Student: The target is a fungal cytochrome b5 heme-binding domain-containing protein: MGDEDIIPAAEIKRHNSKGDLWLTIHGNVYDVSDFMTEHPGGEDALLSQAELDATDAFEDVGHSRDARALLETFEKGKSDKMQAVSIIHQPAE

The starting nanobody, numbered sequentially, is: QVQLVESGGGLVQPGGSLRLSCAASGSDFRIYLMGWYRQAPGEQRESVASMLSSGRTKYADSVKGRFTISRDNAKNTVALQMNSLKPEDTAVYYCHAFVLLPYDVKQYWGQGTQVTVSS

Predicted starting complex, target first:
Amino acid sequence: MGDEDIIPAAEIKRHNSKGDLWLTIHGNVYDVSDFMTEHPGGEDALLSQAELDATDAFEDVGHSRDARALLETFEKGKSDKMQAVSIIHQPAE
Amino acid sequence: QVQLVESGGGLVQPGGSLRLSCAASGSDFRIYLMGWYRQAPGEQRESVASMLSSGRTKYADSVKGRFTISRDNAKNTVALQMNSLKPEDTAVYYCHAFVLLPYDVKQYWGQGTQVTVSS
Repeated sequence: MGDEDIIPAAEIKRHNSKGDLWLTIHGNVYDVSDFMTEHPGGEDALLSQAELDATDAFEDVGHSRDARALLETFEKGKSDKMQAVSIIHQPAE
Repeated sequence: QVQLVESGGGLVQPGGSLRLSCAASGSDFRIYLMGWYRQAPGEQRESVASMLSSGRTKYADSVKGRFTISRDNAKNTVALQMNSLKPEDTAVYYCHAFVLLPYDVKQYWGQGTQVTVSS
């Protein structure tokens, strides 16, 4: 299917507990349910972002390139929020 | 350090079968996700099949029903059974793993094994 999978905020928020957790990072939705028990930073770090935009928490940790690659394997689709505005646009040069 | 070693590639006729195998070796590691990617000439590398340590699998749509991934956690090996092969399956197949370390995640790639489907 060529259409984007847009996931409503209400659906995302239903996945908010151990064993059933979706996170929003940079406007994309990730199902981390199976990964939670394996997460090197612990389950509670992930659960603290339930029903929130996890972008800042994710970036504050300083995740590596390989950690980001793993995250992409959990992708479910895009959030119907957080895509409204580019904050900064500055051409190089 | 973790090392991935593939085997089982080769030349096969359309409709034929091949079985790829990959073994992970090293110390003080735990494999979270292990699987196979492929890259045809002029194409981007694409995921073919993967399996979590729990046994959960994912397949590319183009291979569902034809390819089967299996895993031996005790030996840290993964295999890809490829049936009903088509010329479009011709590619270099790479073993791939995400490995969990204390406080980190690393990914590793094998060197690749050529699969050619041609009459």

Where do they meet?

Tutor: Mainly along target helices bearing acidic Asp34, Glu38 and Asp66, nonpolar Phe35, Ala67, Ala69, Leu70 and Phe74, and Thr73. Pro40, Ser64 and Glu75 lie in loops. All structures here are models, and every verdict on binding is computed from them, not measured.

Student: The first step puts asparagine in place of the binder's Lys58, tyrosine for Asp104, arginine for Val105 and lysine for Gln107. What happens?

Tutor: In CDR2, Lys58 hydrogen-bonds to target Thr73's backbone. In CDR3, Asp104 grazes target Pro40 and Ser64, Val105 rests against Ala67 and Leu70, and Gln107 hydrogen-bonds to Asp66. Predicted affinity decreases, and the binding geometry becomes uncertain. Adding positive charge near an acidic surface is apparently not enough.

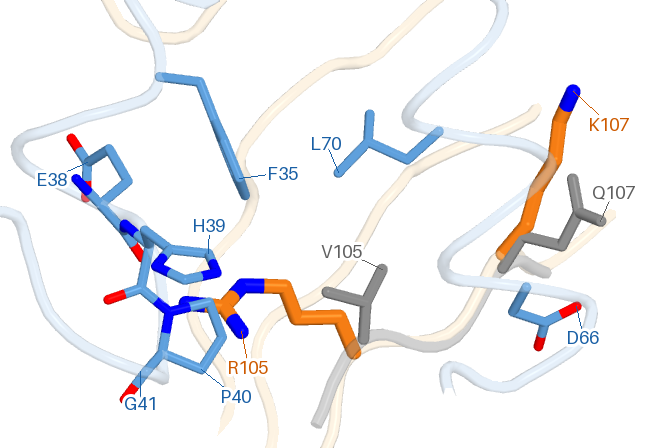
Arg105 and Lys107 overlaid on the parent's pose near target Asp66 and Leu70, with old side chains gray, new ones orange and target residues blue. Throughout, dashed lines are the polar contacts of just the one model drawn; the discussion ignores those that don't recur across predictions.

Student: What about phenylalanine for Tyr32, asparagine for Asp104, tyrosine for Val105 and arginine for Lys106?

Tutor: Tyr32, in CDR1, nestles among target Phe35, Glu38, Leu70 and Phe74, while Lys106 only brushes Asp66. Predicted binding is weaker, with no reliable placement. Tyrosine might crowd valine's spot, but no mutation is isolated.

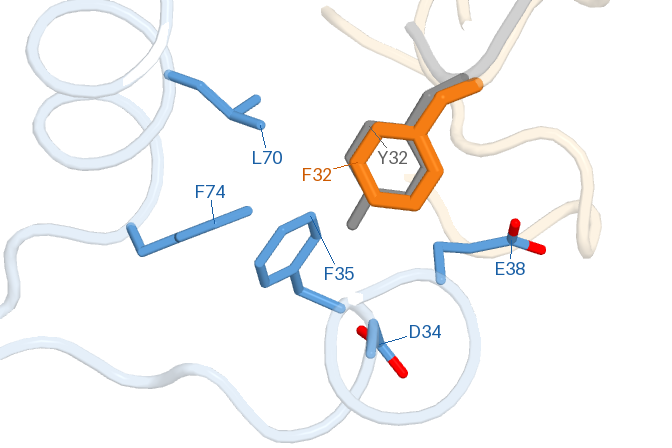
Phenylalanine replacing Tyr32 near target Phe35, Leu70 and Phe74.

Student: And leucine alone in place of Phe98?

Tutor: That CDR3 ring lies against target Ala69 and Leu70. The mutation is predicted to impair binding, and the pose is doubtful. Leucine is also hydrophobic, so the ring's size or flatness probably matters.

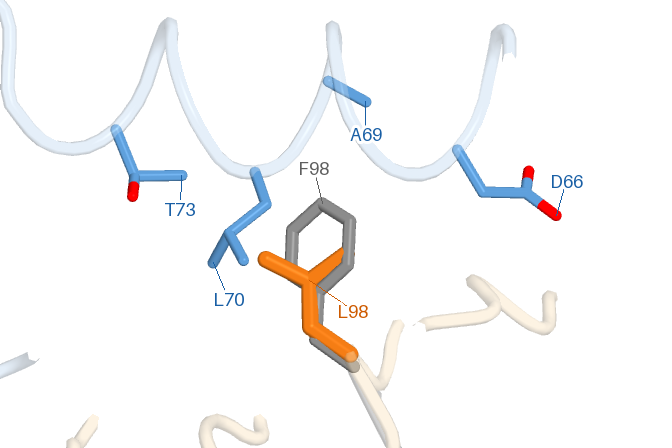
Leucine replacing Phe98 near target Ala69 and Leu70.

Student: Next come threonine for Asp28, proline for Ser50, threonine for Leu52 and tryptophan for Arg56.

Tutor: Asp28 and Ser50 make no lasting contact. In CDR2, Leu52 touches target Asp34, and Arg56 forms a salt bridge with it. Predicted affinity increases, making this the parent. Thr28 stays uninvolved, Pro50 meets target Thr73, and Trp56 covers Asp34, Thr73 and Phe74. The binder's Thr52, Ser54 and Tyr32 now hydrogen-bond to Asp34, and Tyr32 also to target Phe35's backbone. Hydroxyls around the carboxylate, plus broader packing, plausibly outweigh the lost salt bridge, though the credit belongs to the whole set.

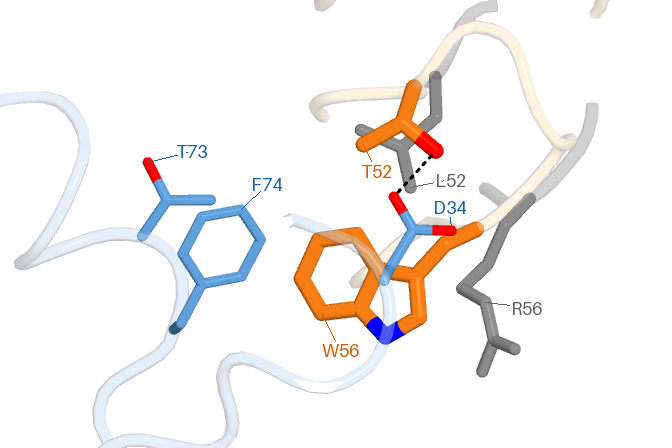
Trp56 and Thr52 replacing arginine and leucine near target Asp34, Thr73 and Phe74.

Student: Then tyrosine for Leu33, asparagine for both Ser54 and Trp56, and tryptophan for Leu100?

Tutor: Leu33 skims target Leu70 and Thr73, Ser54 and Trp56 engage Asp34, and CDR3's Leu100 leans on Phe35 and Glu38. The predicted loss is large, and no dependable pose emerges. Removing Trp56's broad surface may contribute.

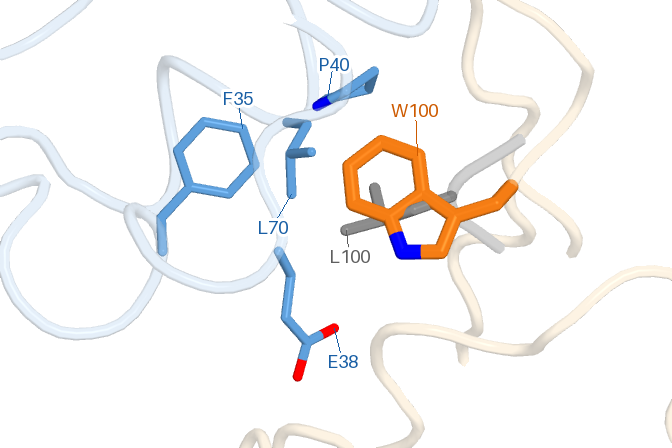
Tryptophan replacing Leu100 near target Phe35 and Glu38.

Student: How does lysine in place of Leu101 fare?

Tutor: Leu101 only grazes target Pro40. The mutation is predicted to be neutral, so the parent stays. Lysine finds no steady partner, suggesting this position contributes little.

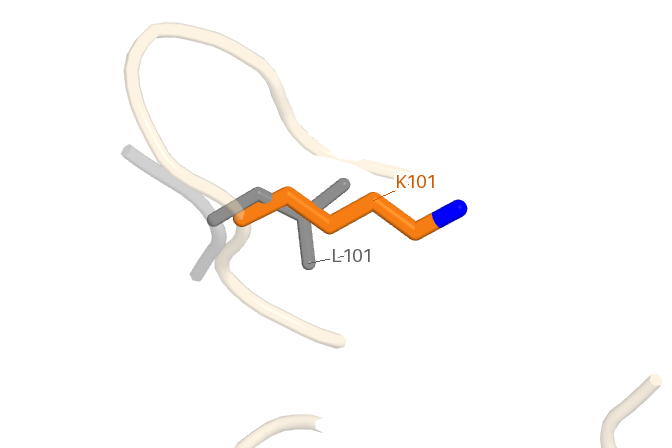
Lysine replacing Leu101, with no target residue close enough to draw.

Student: And leucine in place of Tyr32?

Tutor: The tyrosine bonds to target Asp34 and Phe35 and touches Glu38, Leu70 and Phe74. Predicted binding is about unchanged, and the parent keeps tyrosine. Leucine retains only Glu38, but the binder's Leu33 now meets target Phe74, and its Ser53 hydrogen-bonds to Glu38. Those neighbors may compensate.

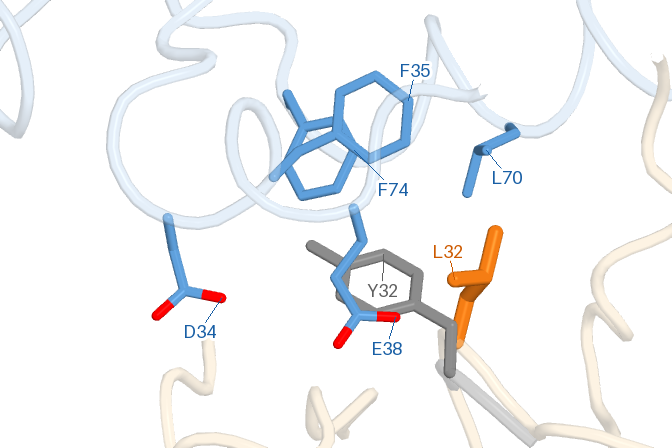
Leucine replacing Tyr32 near target Asp34, Phe35 and Glu38.

Student: What of threonine for Ser54, isoleucine for Phe98, proline for Leu100 and glutamate for Asp104?

Tutor: Ser54 hydrogen-bonds to target Asp34, and Asp104 in this parent to Ser64, while Phe98 and Leu100 supply packing. Predicted affinity decreases sharply, leaving the arrangement unresolved. Losing the ring could hurt again, and proline could distort CDR3.

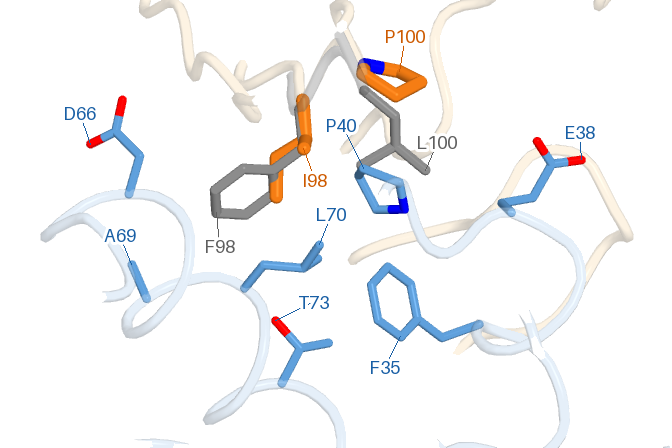
Ile98 and Pro100 overlaid on the parent's pose near target Glu38, Ala69 and Leu70.

Student: Suppose serine replaces Tyr32, phenylalanine Leu100, valine Pro102 and leucine Tyr103?

Tutor: Tyr32 and Leu100 both touch target Phe35 and Glu38; Pro102 and Tyr103 just brush Pro40. This is predicted to be strongly deleterious, with no trustworthy pose. Serine may be too small to fill tyrosine's space, though the CDR3 mutations could matter too.

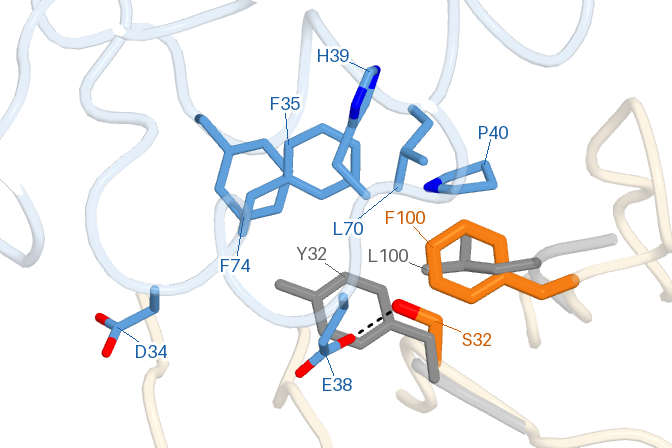
Ser32 and Phe100 replacing tyrosine and leucine near target Phe35 and Glu38.

Student: What about just arginine in place of Tyr32?

Tutor: Tyrosine sits between the target's acidic Asp34 and Glu38 and its hydrophobic Phe35, Leu70 and Phe74. Predicted binding is much weaker, and the placement unclear. Since leucine is tolerated, the trouble is probably a long, charged side chain in nonpolar surroundings.

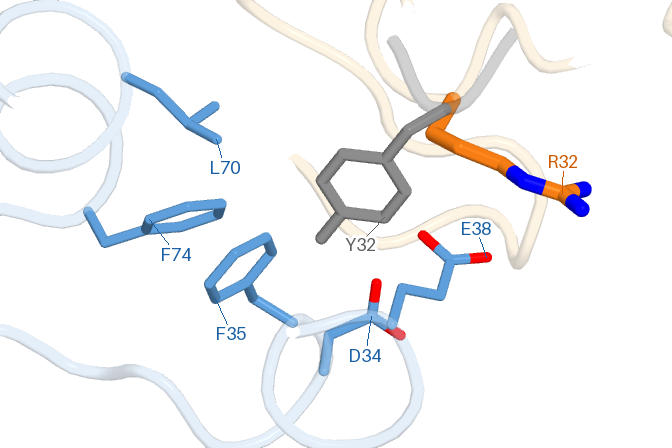
Arginine replacing Tyr32 near target Asp34, Glu38 and Phe74.

Student: And glutamate by itself in place of Asp104?

Tutor: Asp104 hydrogen-bonds to target Ser64. Predicted affinity holds about level, and aspartate stays. Glutamate makes no lasting contact, so that bond seems dispensable.

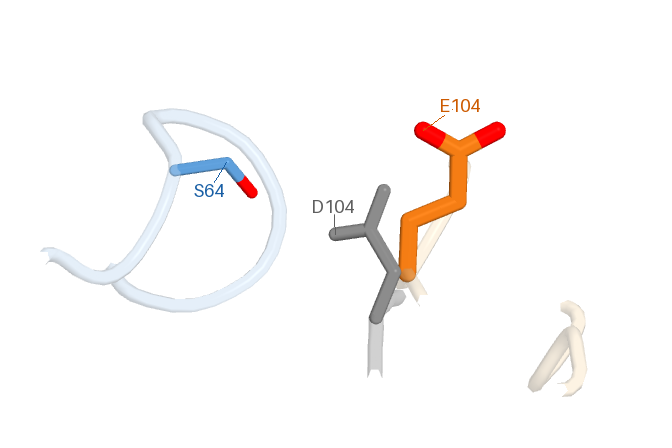
Glutamate replacing Asp104 near target Ser64.

Student: Now phenylalanine for Tyr32, isoleucine for Pro50, tyrosine for Trp56 and lysine for Phe98?

Tutor: Tyr32 bonds to target Asp34, Pro50 and Trp56 touch Thr73, and Phe98 covers Ala69 and Leu70. The set is predicted to impair binding severely, and its geometry is uncertain. Lysine against that nonpolar patch is one suspect.

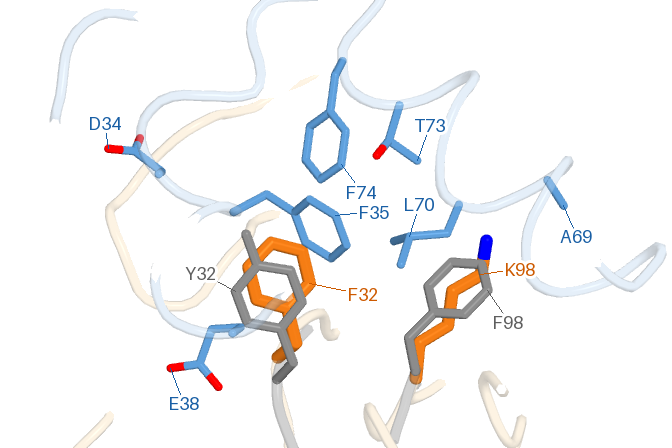
Phe32 and Lys98 replacing tyrosine and phenylalanine near target Phe35, Ala69 and Leu70.

Student: How about leucine for both Tyr32 and Tyr103, histidine for Phe98 and isoleucine for Leu100?

Tutor: Tyr32 and Phe98 share target Leu70, Leu100 meets Phe35 and Glu38, and Tyr103 skims Pro40. A large predicted loss follows, without a credible pose. Leu32 is tolerated alone, which points to the other mutations, perhaps polar His98, or to the combination.

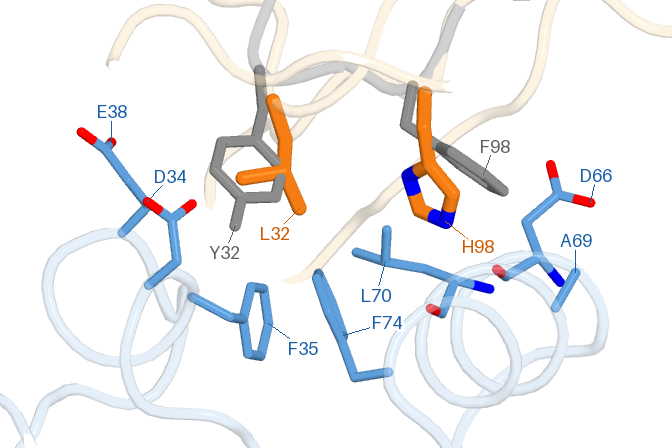
Leu32 and His98 overlaid on the parent's pose near target Phe35, Ala69 and Leu70.

Student: What does serine do in place of Val105?

Tutor: Valine fits against target Asp66, Ala67 and Leu70. Predicted affinity decreases. Serine only grazes those residues and Ser64, although the binder's Phe98 gains contact with Asp66. The smaller, polar side chain likely leaves the spot underfilled.

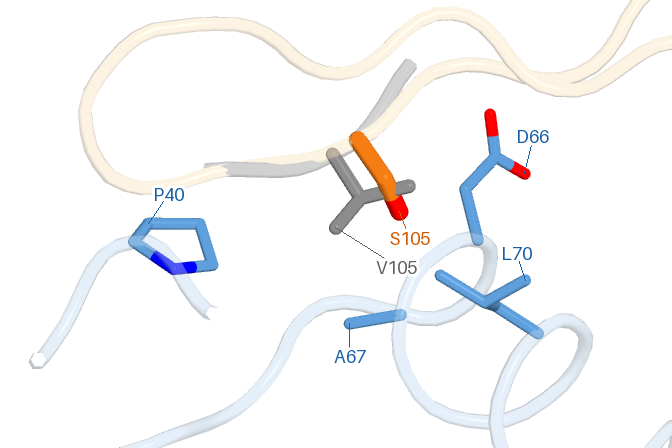
Serine replacing Val105 near target Asp66, Ala67 and Leu70.

Student: And lysine in place of that same valine?

Tutor: Valine's neighbors include acidic target Asp66 as well as nonpolar Ala67 and Leu70. Predicted binding is far weaker, with the pose in doubt. Taken with serine, this suggests compact hydrophobic packing matters more here than pairing charges.

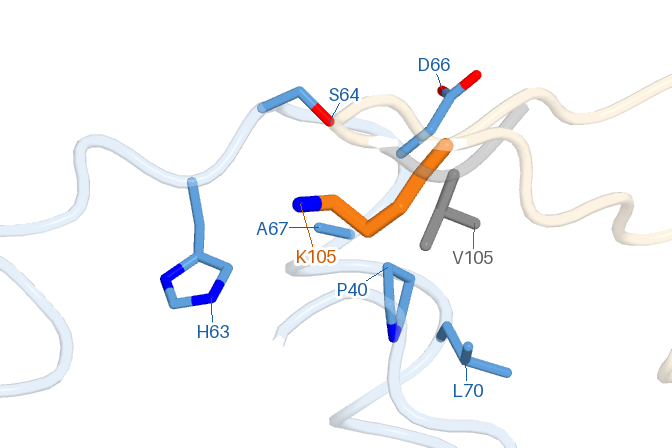
Lys105 overlaid on the parent's pose near target Asp66, Ala67 and Leu70.

Student: What about serine in place of Phe29?

Tutor: This CDR1 residue has no steady contact with the target. The mutation is predicted to be beneficial, and the variant becomes the parent. Serine makes no steady contact either, so the interface contacts don't explain the gain.

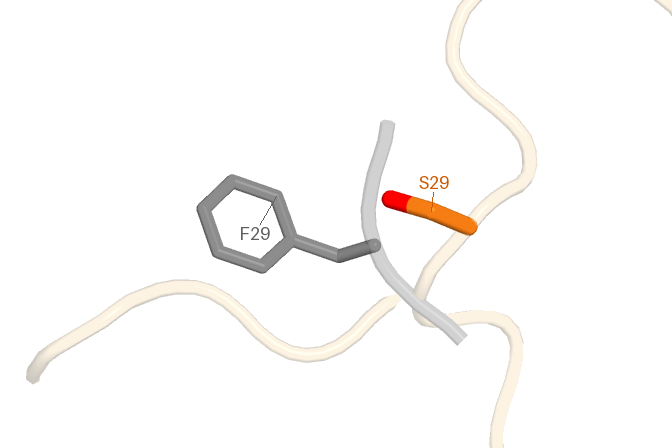
Serine replacing Phe29, with no target residue close enough to draw.

Student: And glycine for Ser54, leucine for Phe98, phenylalanine for Leu100 and alanine for Val105?

Tutor: Ser54 bonds to target Asp34, Leu100 touches Glu38, and Phe98 and Val105 flank Leu70. Predicted affinity decreases steeply, and no convincing pose remains. Leu98 alone is unfavorable in the starting design, and trimming Ser54 and Val105 may add to that.

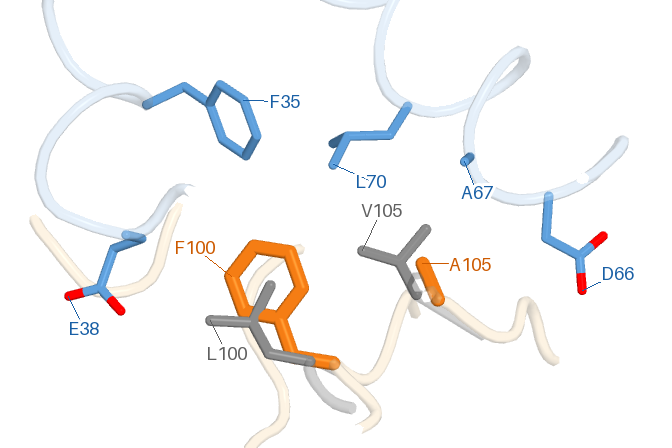
Ala105 and Phe100 replacing valine and leucine near target Glu38, Ala67 and Leu70.

Student: Which design comes out best?

Tutor: The one carrying Thr28, Ser29, Pro50, Thr52 and Trp56. Its predicted binding is far stronger than the start's, with moderate confidence in the interface: QVQLVESGGGLVQPGGSLRLSCAASGSTSRIYLMGWYRQAPGEQRESVAPMTSSGWTKYADSVKGRFTISRDNAKNTVALQMNSLKPEDTAVYYCHAFVLLPYDVKQYWGQGTQVTVSS

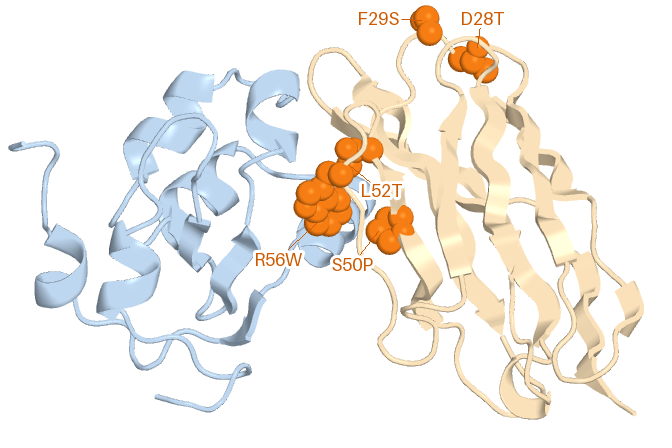
The final complex, with the target pale blue, the binder pale orange and side chains that differ from the start as orange spheres.

Student: So what does this target want?

Tutor: The predictions favor hydrophobic cover over the target's Leu70 and Phe74 region: phenylalanine at binder position 98, compact valine at 105, and tyrosine at 32, where leucine is also tolerated. They favor Thr52 and Ser54 hydroxyls around target Asp34, with Pro50 and Trp56 against Thr73, supported only as a group, and serine at 29 for unclear reasons.

The binder's Arg30 salt bridge and Leu100 contact with target Glu38 persist, as do the hydrogen bonds from Lys58 to Thr73 and Gln107 to Asp66, though none is tested alone. Binder positions 101 and 104 look more forgiving. The predictions argue against shrinking Phe98 or Val105, and against positive charge at 32 or 105, however inviting the nearby acids look.